Mutating a nanobody against a small heat shock protein domain

The target is an SHSP domain-containing protein from Pseudomonadota: MVHDWLAERPATPHAARARLDVSERDDRYEVRAELPGASRDAIAVDIDGARVSISASAKPATEQKEGEKLLYSERRSAAFERAFELPQAVNADAAQARFEDGVLTLTLPKMDALKARRLTVQ

The starting nanobody, numbered sequentially along its chain, is: EVQLQASGGGLVQAGGSLRLSCAASRSNRIFKEWGWYRQAPGKQRELVASISRGGTANYPDSVKGRFAISRDNAENTVYLQMNSLKPEDTAVYYCNTRDILGNEFWGQGTQVTVSS

Structure prediction before any mutation:
């Protein structure tokens, strides 16, 4: 049900596919995305209907300091990208986001939560 | 890499009106809050209007009743309608916004000049 549109077209060799958990409640989705090393100001979230796009640009652009000899490097300047489609459209105006310990948590209320409640009651 | 483009400034006579706009370009972010600020030469930048995600607007007393902020979420654009303009309203007007994570972005500003 969750579809990842970015998996087929990596834009750069440094873009990593953000690992996700998606859970569903009666009235909302919760998404947890792993963005280790990302800074809050480098994270972008876009929501359009049922589509969710998460990106985090890499950087620090590491500039070599004068007088420094780099002897070994395996750290990645990791950019992250992930896009997917939820089973139902969400209310972007009511969405909430939190970024702690390298994990982005999105709370995404469903657009038609009132309809779902009517079906459950009746 | 969010860039805010403010426009709609210009020269207007006292008592006139202007409508400013500010659009976010190259952005796939959700913007929760928009604001308009102004800065006259030699003065501190001051808020003149803000609008929340739910559409609640706030104004300082100096512009209340004369200025109206609105937003268009589909176009990622905020507007400021300025009526009954006074020479004291002469300033560079800046827009800003905050995304869902609280990151803040500023426009370059647009000049408003009100002649007496």
């Amino acid at each position: 049900m969750v579809h990842d549109w970015l998996a087929e077209r990596p834009a750069t060799p440094h873009a990593a596919r953000a690992r996700l958990d998606v859970s569903e409640r009666d009235d909302r989705y919760e998404v947890r995305a792993e963005l280790p090393g990302a800074s809050r100001d480098a994270i972008a979230v876009d929501i359009d209907g049922a589509r969710v796009s998460i990106s985090a640009s890499a950087k620090p652009a590491t500039e070599q300091k004068e007088g420094e000899k780099l002897l070994y490097s395996e750290r990645r300047s990791a950019a992250f990208e992930r896009a997917f489609e939820l089973p139902q459209a969400v209310n972007a105006d009511a969405a909430q986001a939190r970024f702690e310990d390298g994990v982005l948590t999105l709370t995404l209320p469903k657009m038609d939560a009132l309809k779902a409640r009517r079906l459950t009651v009746q | 890499e969010v860039q805010l483009q403010a426009s709609g400034g210009g020269l207007v006579q006292a008592g006139g009106s202007l409508r400013l706009s500010c659009a976010a370009s190259r952005s796939n972010r959700i913007f929760k809050e928009w604001g308009w600020y102004r800065q006259a030469p030699g003065k501190q930048r001051e808020l003149v209007a803000s609008i929340s995600r739910g559409g609640t607007a706030n104004y300082p007393d100096s512009v209340k009743g004369r200025f109206a902020i609105s937003r268009d979420n589909a176009e990622n654009t905020v507007y400021l309608q300025m009526n009954s303009l006074k020479p004291e309203d002469t300033a560079v007007y800046y827009c800003n916004t905050r995304d869902i994570l609280g990151n803040e972005f500023w426009g370059q500003g647009t000049q408003v000049t009100v002649s007496s």

All structures and binding effects here are computational predictions, with no experimental measurements behind them.

What does Ile100Asp do in the nanobody's CDR3 loop? It gives a predicted loss. The mutation trades a branched hydrocarbon side chain for a small, negatively charged one. Neither the starting nanobody nor the mutant can be placed reliably on the target, so there are no contacts to explain the difference.

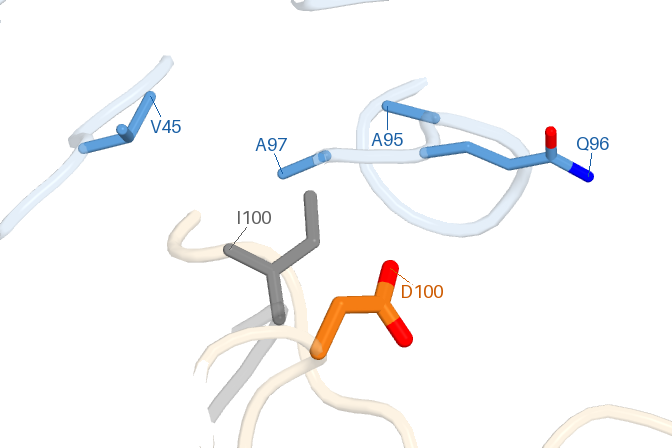
Ile100Asp is shown near target Val45, Ala95, Gln96 and Ala97, with the old side chain in gray, the new one in orange and target residues in blue. These views use one predicted model apiece and draw its polar contacts as dashes; the text goes by what most predictions agree on, which may be fewer bonds.

How does Ile100Phe fare at the same position? It too is a poorer predicted binder than the parent sequence. Phenylalanine keeps the position hydrophobic while adding a larger, flat ring. The binding geometry remains uncertain, and the result cannot be traced to any target residue.

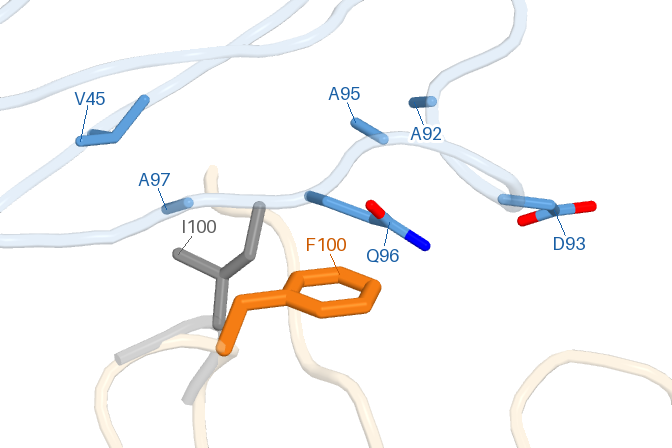
Ile100Phe is shown with target Val45, Ala92, Asp93, Ala95, Gln96 and Ala97.

What about Leu101Pro, one step along CDR3? Predicted affinity decreases. Proline restricts the backbone and removes an amide hydrogen, but with no dependable model of either complex, it is unclear whether these changes matter.

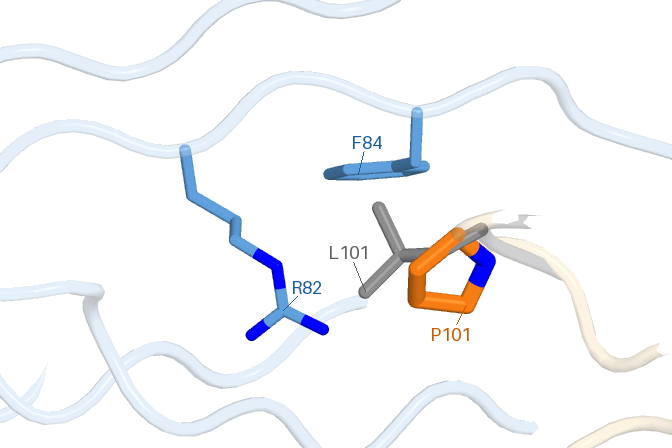
Leu101Pro is shown near target Arg82 and Phe84, with the parent nanobody overlaid on the mutant's pose.

What is the effect of Asp99Trp, also in CDR3? It is predicted to destabilize the complex. A bulky aromatic group replaces a negative charge, and the nanobody still finds no well-defined position on the target. Contacts again offer no explanation.

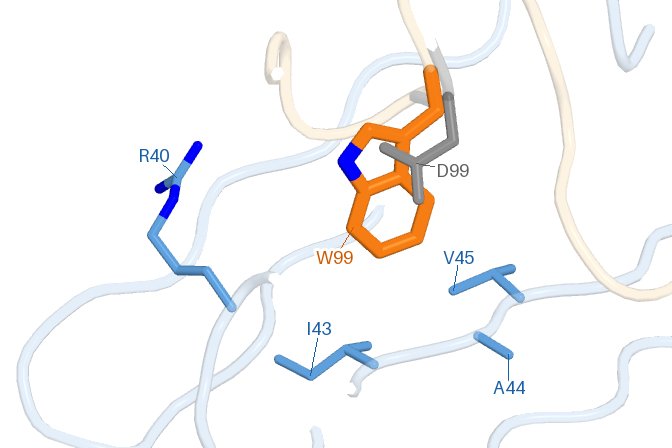
Asp99Trp is shown with target Arg40, Ile43, Ala44 and Val45.

And what happens with Asp99Gly? It brings a large predicted gain and becomes the parent sequence. The nanobody now has a defined pose, although Gly99 itself makes no lasting contact with the target. Tryptophan also removed the charge and did not help, so the benefit probably comes from glycine's small size or backbone freedom, which may let CDR3 settle against the target.

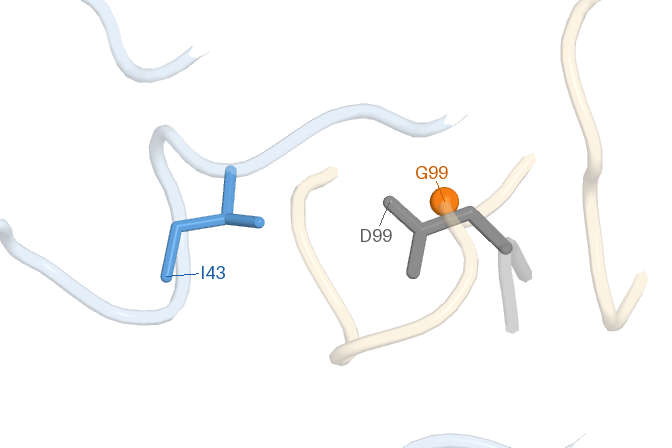
Asp99Gly is shown beside target Ile43.

How does Arg53Tyr, in CDR2, affect this new parent sequence? The result is a large predicted loss. The nanobody's Arg53 lies against target Asp93, in a helix, and forms a salt bridge with it. Neutral tyrosine cannot form that bridge, and the mutant has no reliable pose. This suggests that the charge pair helps hold this particular sequence in place.

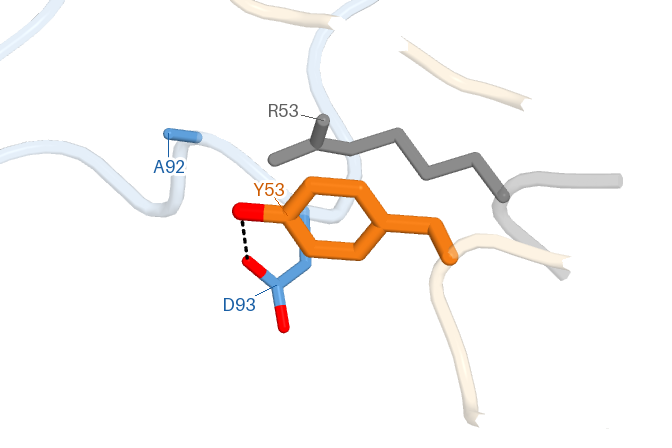
Arg53Tyr is shown with target Ala92 and Asp93.

What does Ile30Tyr do in CDR1? Predicted affinity decreases sharply. The nanobody's Ile30 makes a backbone-to-backbone hydrogen bond with Val45, on a target strand, while its side chain rests on target Ile47. With tyrosine, the pose becomes uncertain. A long, polar-tipped ring may fit poorly where a compact hydrophobic group lets the two backbones meet.

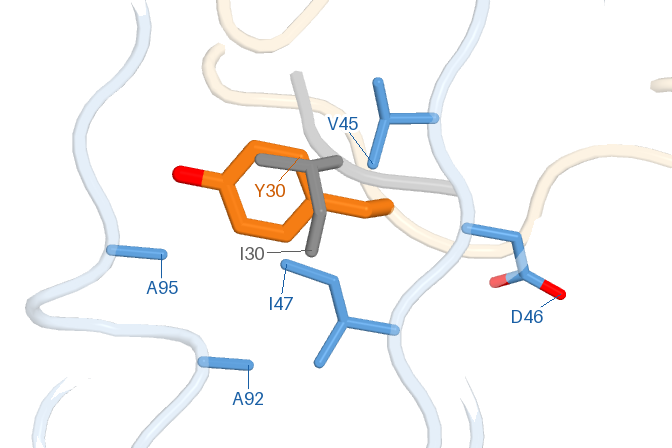
Ile30Tyr is shown with target Val45, Asp46, Ile47, Ala92 and Ala95.

What comes of Asn28Lys, also in CDR1? It is predicted to stabilize the complex and is carried forward. The nanobody's Asn28 forms a backbone hydrogen bond with the backbone of target Ile47 and lies against target Asp48. Lys28 keeps both contacts and adds a salt bridge to Asp48, a likely source of the gain. Elsewhere, the nanobody's Asn73 picks up a hydrogen bond to target Asp93.

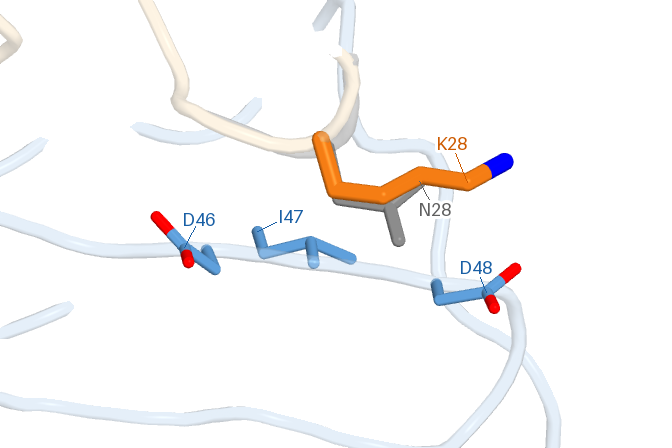
Asn28Lys is shown with target Asp46, Ile47 and Asp48.

How does Arg53Tyr fare with Lys28 in place? This time it is a better predicted binder, and it becomes the parent sequence. The salt bridge to target Asp93 goes, and the tyrosine ring lies across both Ala92 and Asp93. CDR1 rearranges its contacts too: Arg29 gains hydrogen bonds to the backbone of target Asp41 and Ile43, and Lys32 gains one to the backbone of target Asp93. The nanobody's Lys28 loses its bond to target Ile47 and its contacts with Asp48.

The gain therefore seems to reflect a shift of the wider interface. The two Arg53Tyr mutants differ only at position 28, which shows how strongly a mutation's predicted effect can depend on the rest of the sequence.

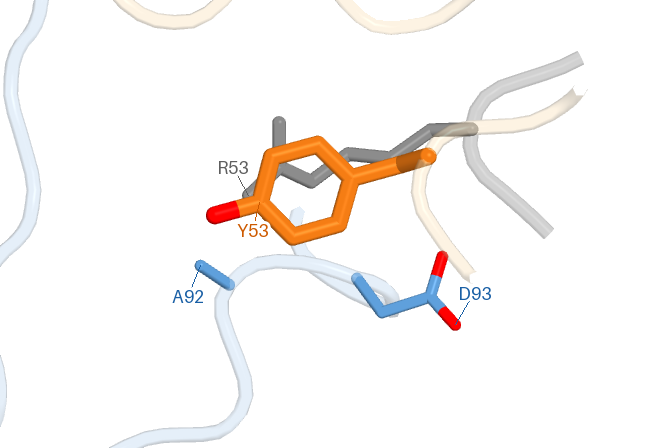
Arg53Tyr is shown in the Lys28 background with target Ala92 and Asp93.

What is the effect of Glu33Leu in CDR1? Predicted affinity is essentially unchanged, and the parent sequence stays. Neither glutamate nor leucine is in steady contact with the target, which may be why such different side chains perform alike. A new hydrogen bond from the backbone of the nanobody's Gly54 to target Asp93 brings no clear benefit.

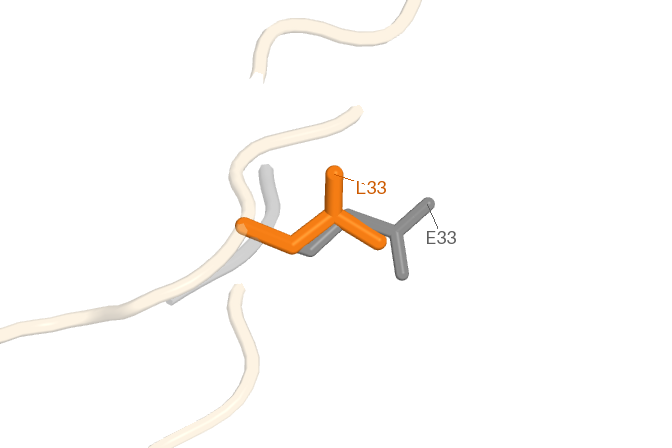
Glu33Leu is shown with no target residue close enough to draw.

What about Ser52Thr in CDR2? It is predicted to be neutral and is not kept. Threonine retains the hydroxyl and adds a methyl group, but neither residue engages the target consistently, so the extra carbon appears to have nothing to contribute.

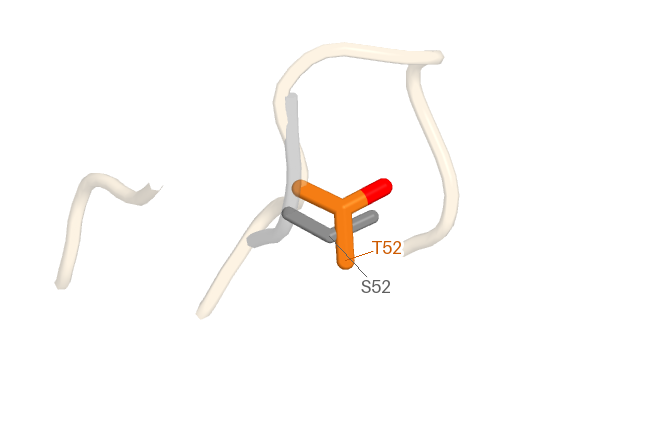
Ser52Thr is shown with no target residue in range.

What does Ile100Arg do in CDR3? It is predicted to destabilize the complex greatly. In the parent sequence, Ile100 sits on a hydrophobic patch formed by target Val45, Ala95 and Ala97. The mutant can no longer be placed with confidence. Arginine is probably too long and too polar for this patch, a reading consistent with the earlier losses for charged aspartate and bulky phenylalanine, though those were tested before there was a defined pose.

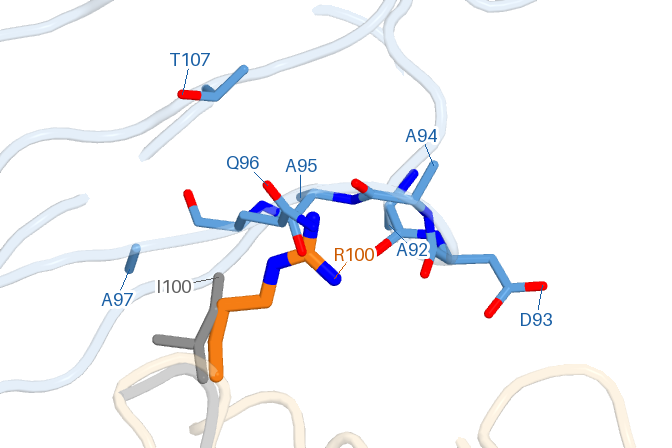
Ile100Arg is overlaid on the parent's pose, with target Ala92 through Ala97 and Thr107.

How does the conservative mutation Leu101Val fare? It is a much poorer predicted binder. The nanobody's Leu101 touches target Arg40, Ile43, Ala97, Arg98 and Phe99, spanning two strands, and its backbone hydrogen-bonds to Arg40. With valine, no trustworthy pose remains. Valine is shorter and branches closer to the backbone, so it probably cannot fill the same space. Proline, tried earlier, also lacks leucine's reach.

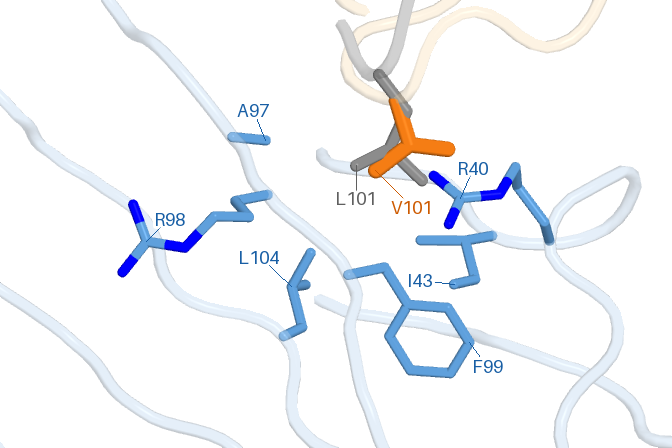
Leu101Val is shown with target Arg40, Ile43, Ala97, Arg98, Phe99 and Leu104.

What happens with Phe105Val at the end of CDR3? It gives a large predicted loss. The ring of the nanobody's Phe105 rests against target Asp41, in a short helix, whereas the mutant's placement is uncertain. That modest contact hardly explains so large an effect, and the ring may also support the shape of CDR3.

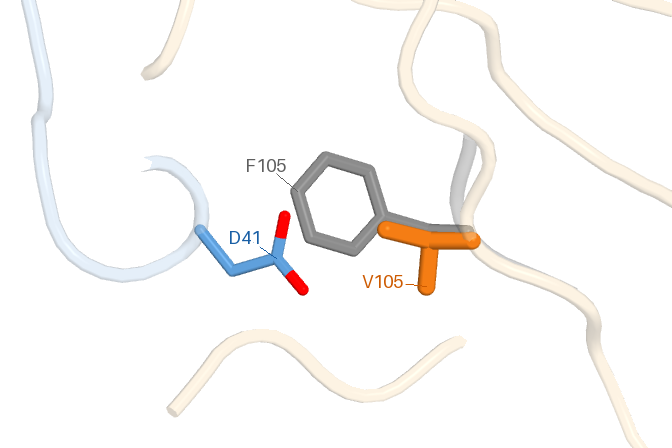
Phe105Val is overlaid on the parent's pose beside target Asp41.

What does Tyr53Trp do in CDR2? Predicted affinity decreases steeply. Tryptophan keeps the tyrosine's contacts with target Ala92 and Asp93 and also reaches target Ile47, so lost contacts do not account for the result. The larger ring may fit awkwardly near the strand that CDR1 occupies. Touching more of the target does not guarantee a better prediction.

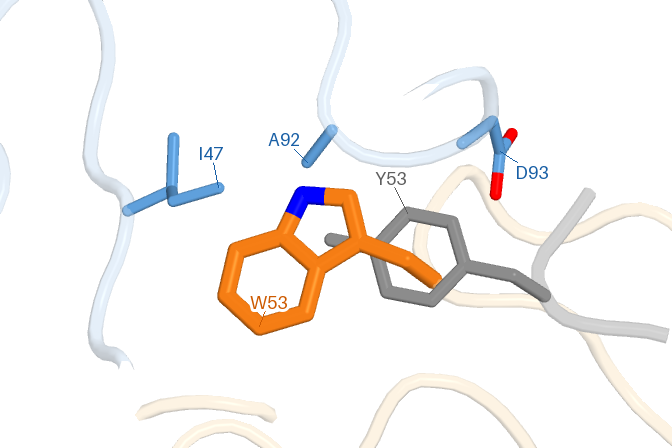
Tyr53Trp is shown with target Ile47, Ala92 and Asp93.

What is the effect of Lys28Pro in CDR1? The mutant is far inferior by the score. Lys28 now only grazes target Ala44 and Asp46, and proline makes no steady contact. The greater changes lie elsewhere: the nanobody's Ile30 loses both its backbone bond to target Val45 and its contact with Ile47, and Tyr53 leaves target Asp93. A new hydrogen bond from the nanobody's Ser52 to Asp93 does not compensate. Proline's rigid backbone probably bends CDR1 away from the target strand.

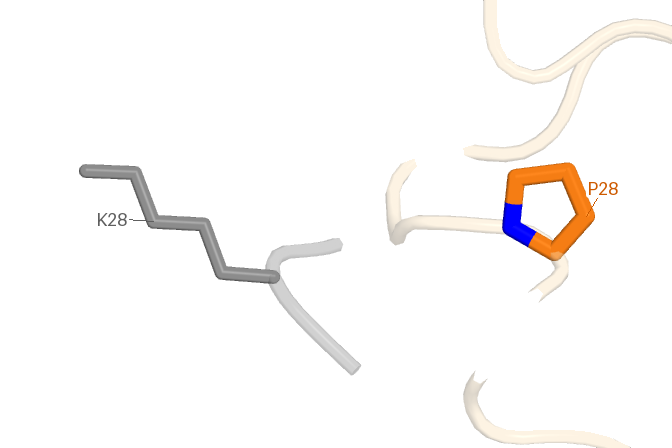
Lys28Pro is shown with the parent nanobody overlaid on the mutant's pose and no target residue near enough to draw.

And how does Ile30Asn fare in CDR1? It is predicted to destabilize the complex severely. The nanobody's Ile30 bonds to the backbone of target Val45 and lies against Asp46 and Ile47. Asparagine stays on Asp46 and hydrogen-bonds to it, but gives up the other two contacts. The nanobody's Lys32 and Tyr53 also lose their hold on target Asp93, while Ser52 and the Gly54 backbone gain hydrogen bonds to it. As with tyrosine, the likely lesson is that this position needs a compact nonpolar side chain, and that added polar contacts are a poor substitute.

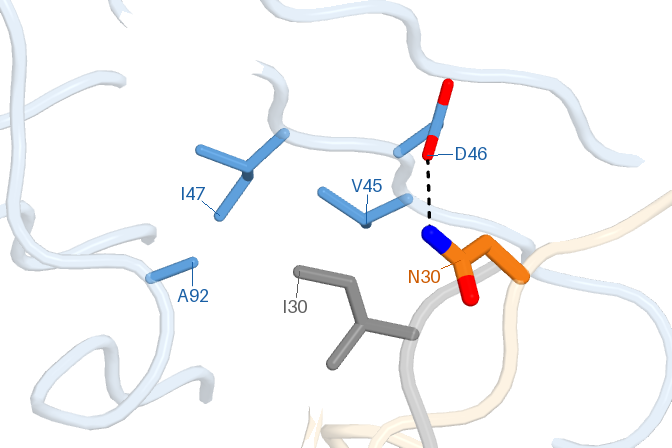
Ile30Asn is shown with target Val45, Asp46, Ile47 and Ala92.

The best design overall carries Asn28Lys, Arg53Tyr and Asp99Gly. It is a far better predicted binder than the starting nanobody, and its interface is modelled with confidence. Its sequence is: EVQLQASGGGLVQAGGSLRLSCAASRSKRIFKEWGWYRQAPGKQRELVASISYGGTANYPDSVKGRFAISRDNAENTVYLQMNSLKPEDTAVYYCNTRGILGNEFWGQGTQVTVSS

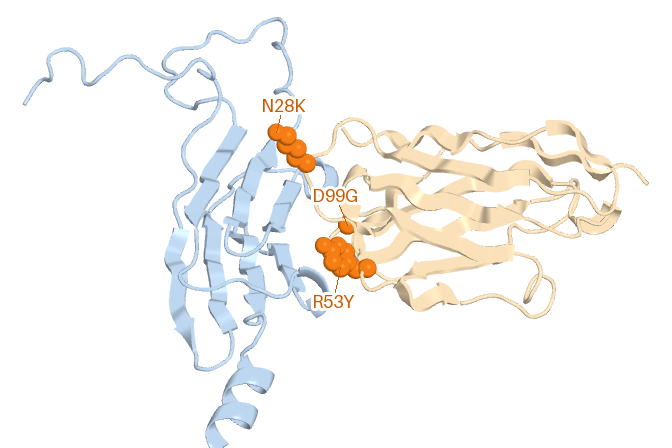
The whole final complex is shown with the target in pale blue, the nanobody in pale orange and the mutated side chains as orange spheres.

So what does this target want from a binder? The predictions favor aliphatic side chains of the right shape along the target's Ile43 to Ile47 strand and the neighbouring Ala95 to Phe99 stretch. The nanobody's Ile30 pairs with the backbone of target Val45 and covers Ile47, its Ile100 covers target Val45, Ala95 and Ala97, and its Leu101 reaches between target Ile43 and Phe99. Aromatic rings are favored against the helices, with Phe105 on target Asp41 and, given Lys28, Tyr53 on target Ala92 and Asp93. Glycine is preferred at nanobody position 99, probably for the sake of loop shape.

Polar contacts in the final model go mostly to the target's backbone. The nanobody's Arg29 bonds to that of Asp41 and Ile43, Lys32 to that of Ala92, Asp93 and Ala95, and Asn103 to that of Arg40, as well as bonding to Asp41. These three residues were never mutated, so their importance is untested. Nanobody positions 33 and 52 tolerated the one change each received.

The predictions argue against proline at nanobody position 28 or 101, polar or bulky replacements at 30 and 100, shrinking Leu101 or Phe105 to valine, and tryptophan at 53 or 99.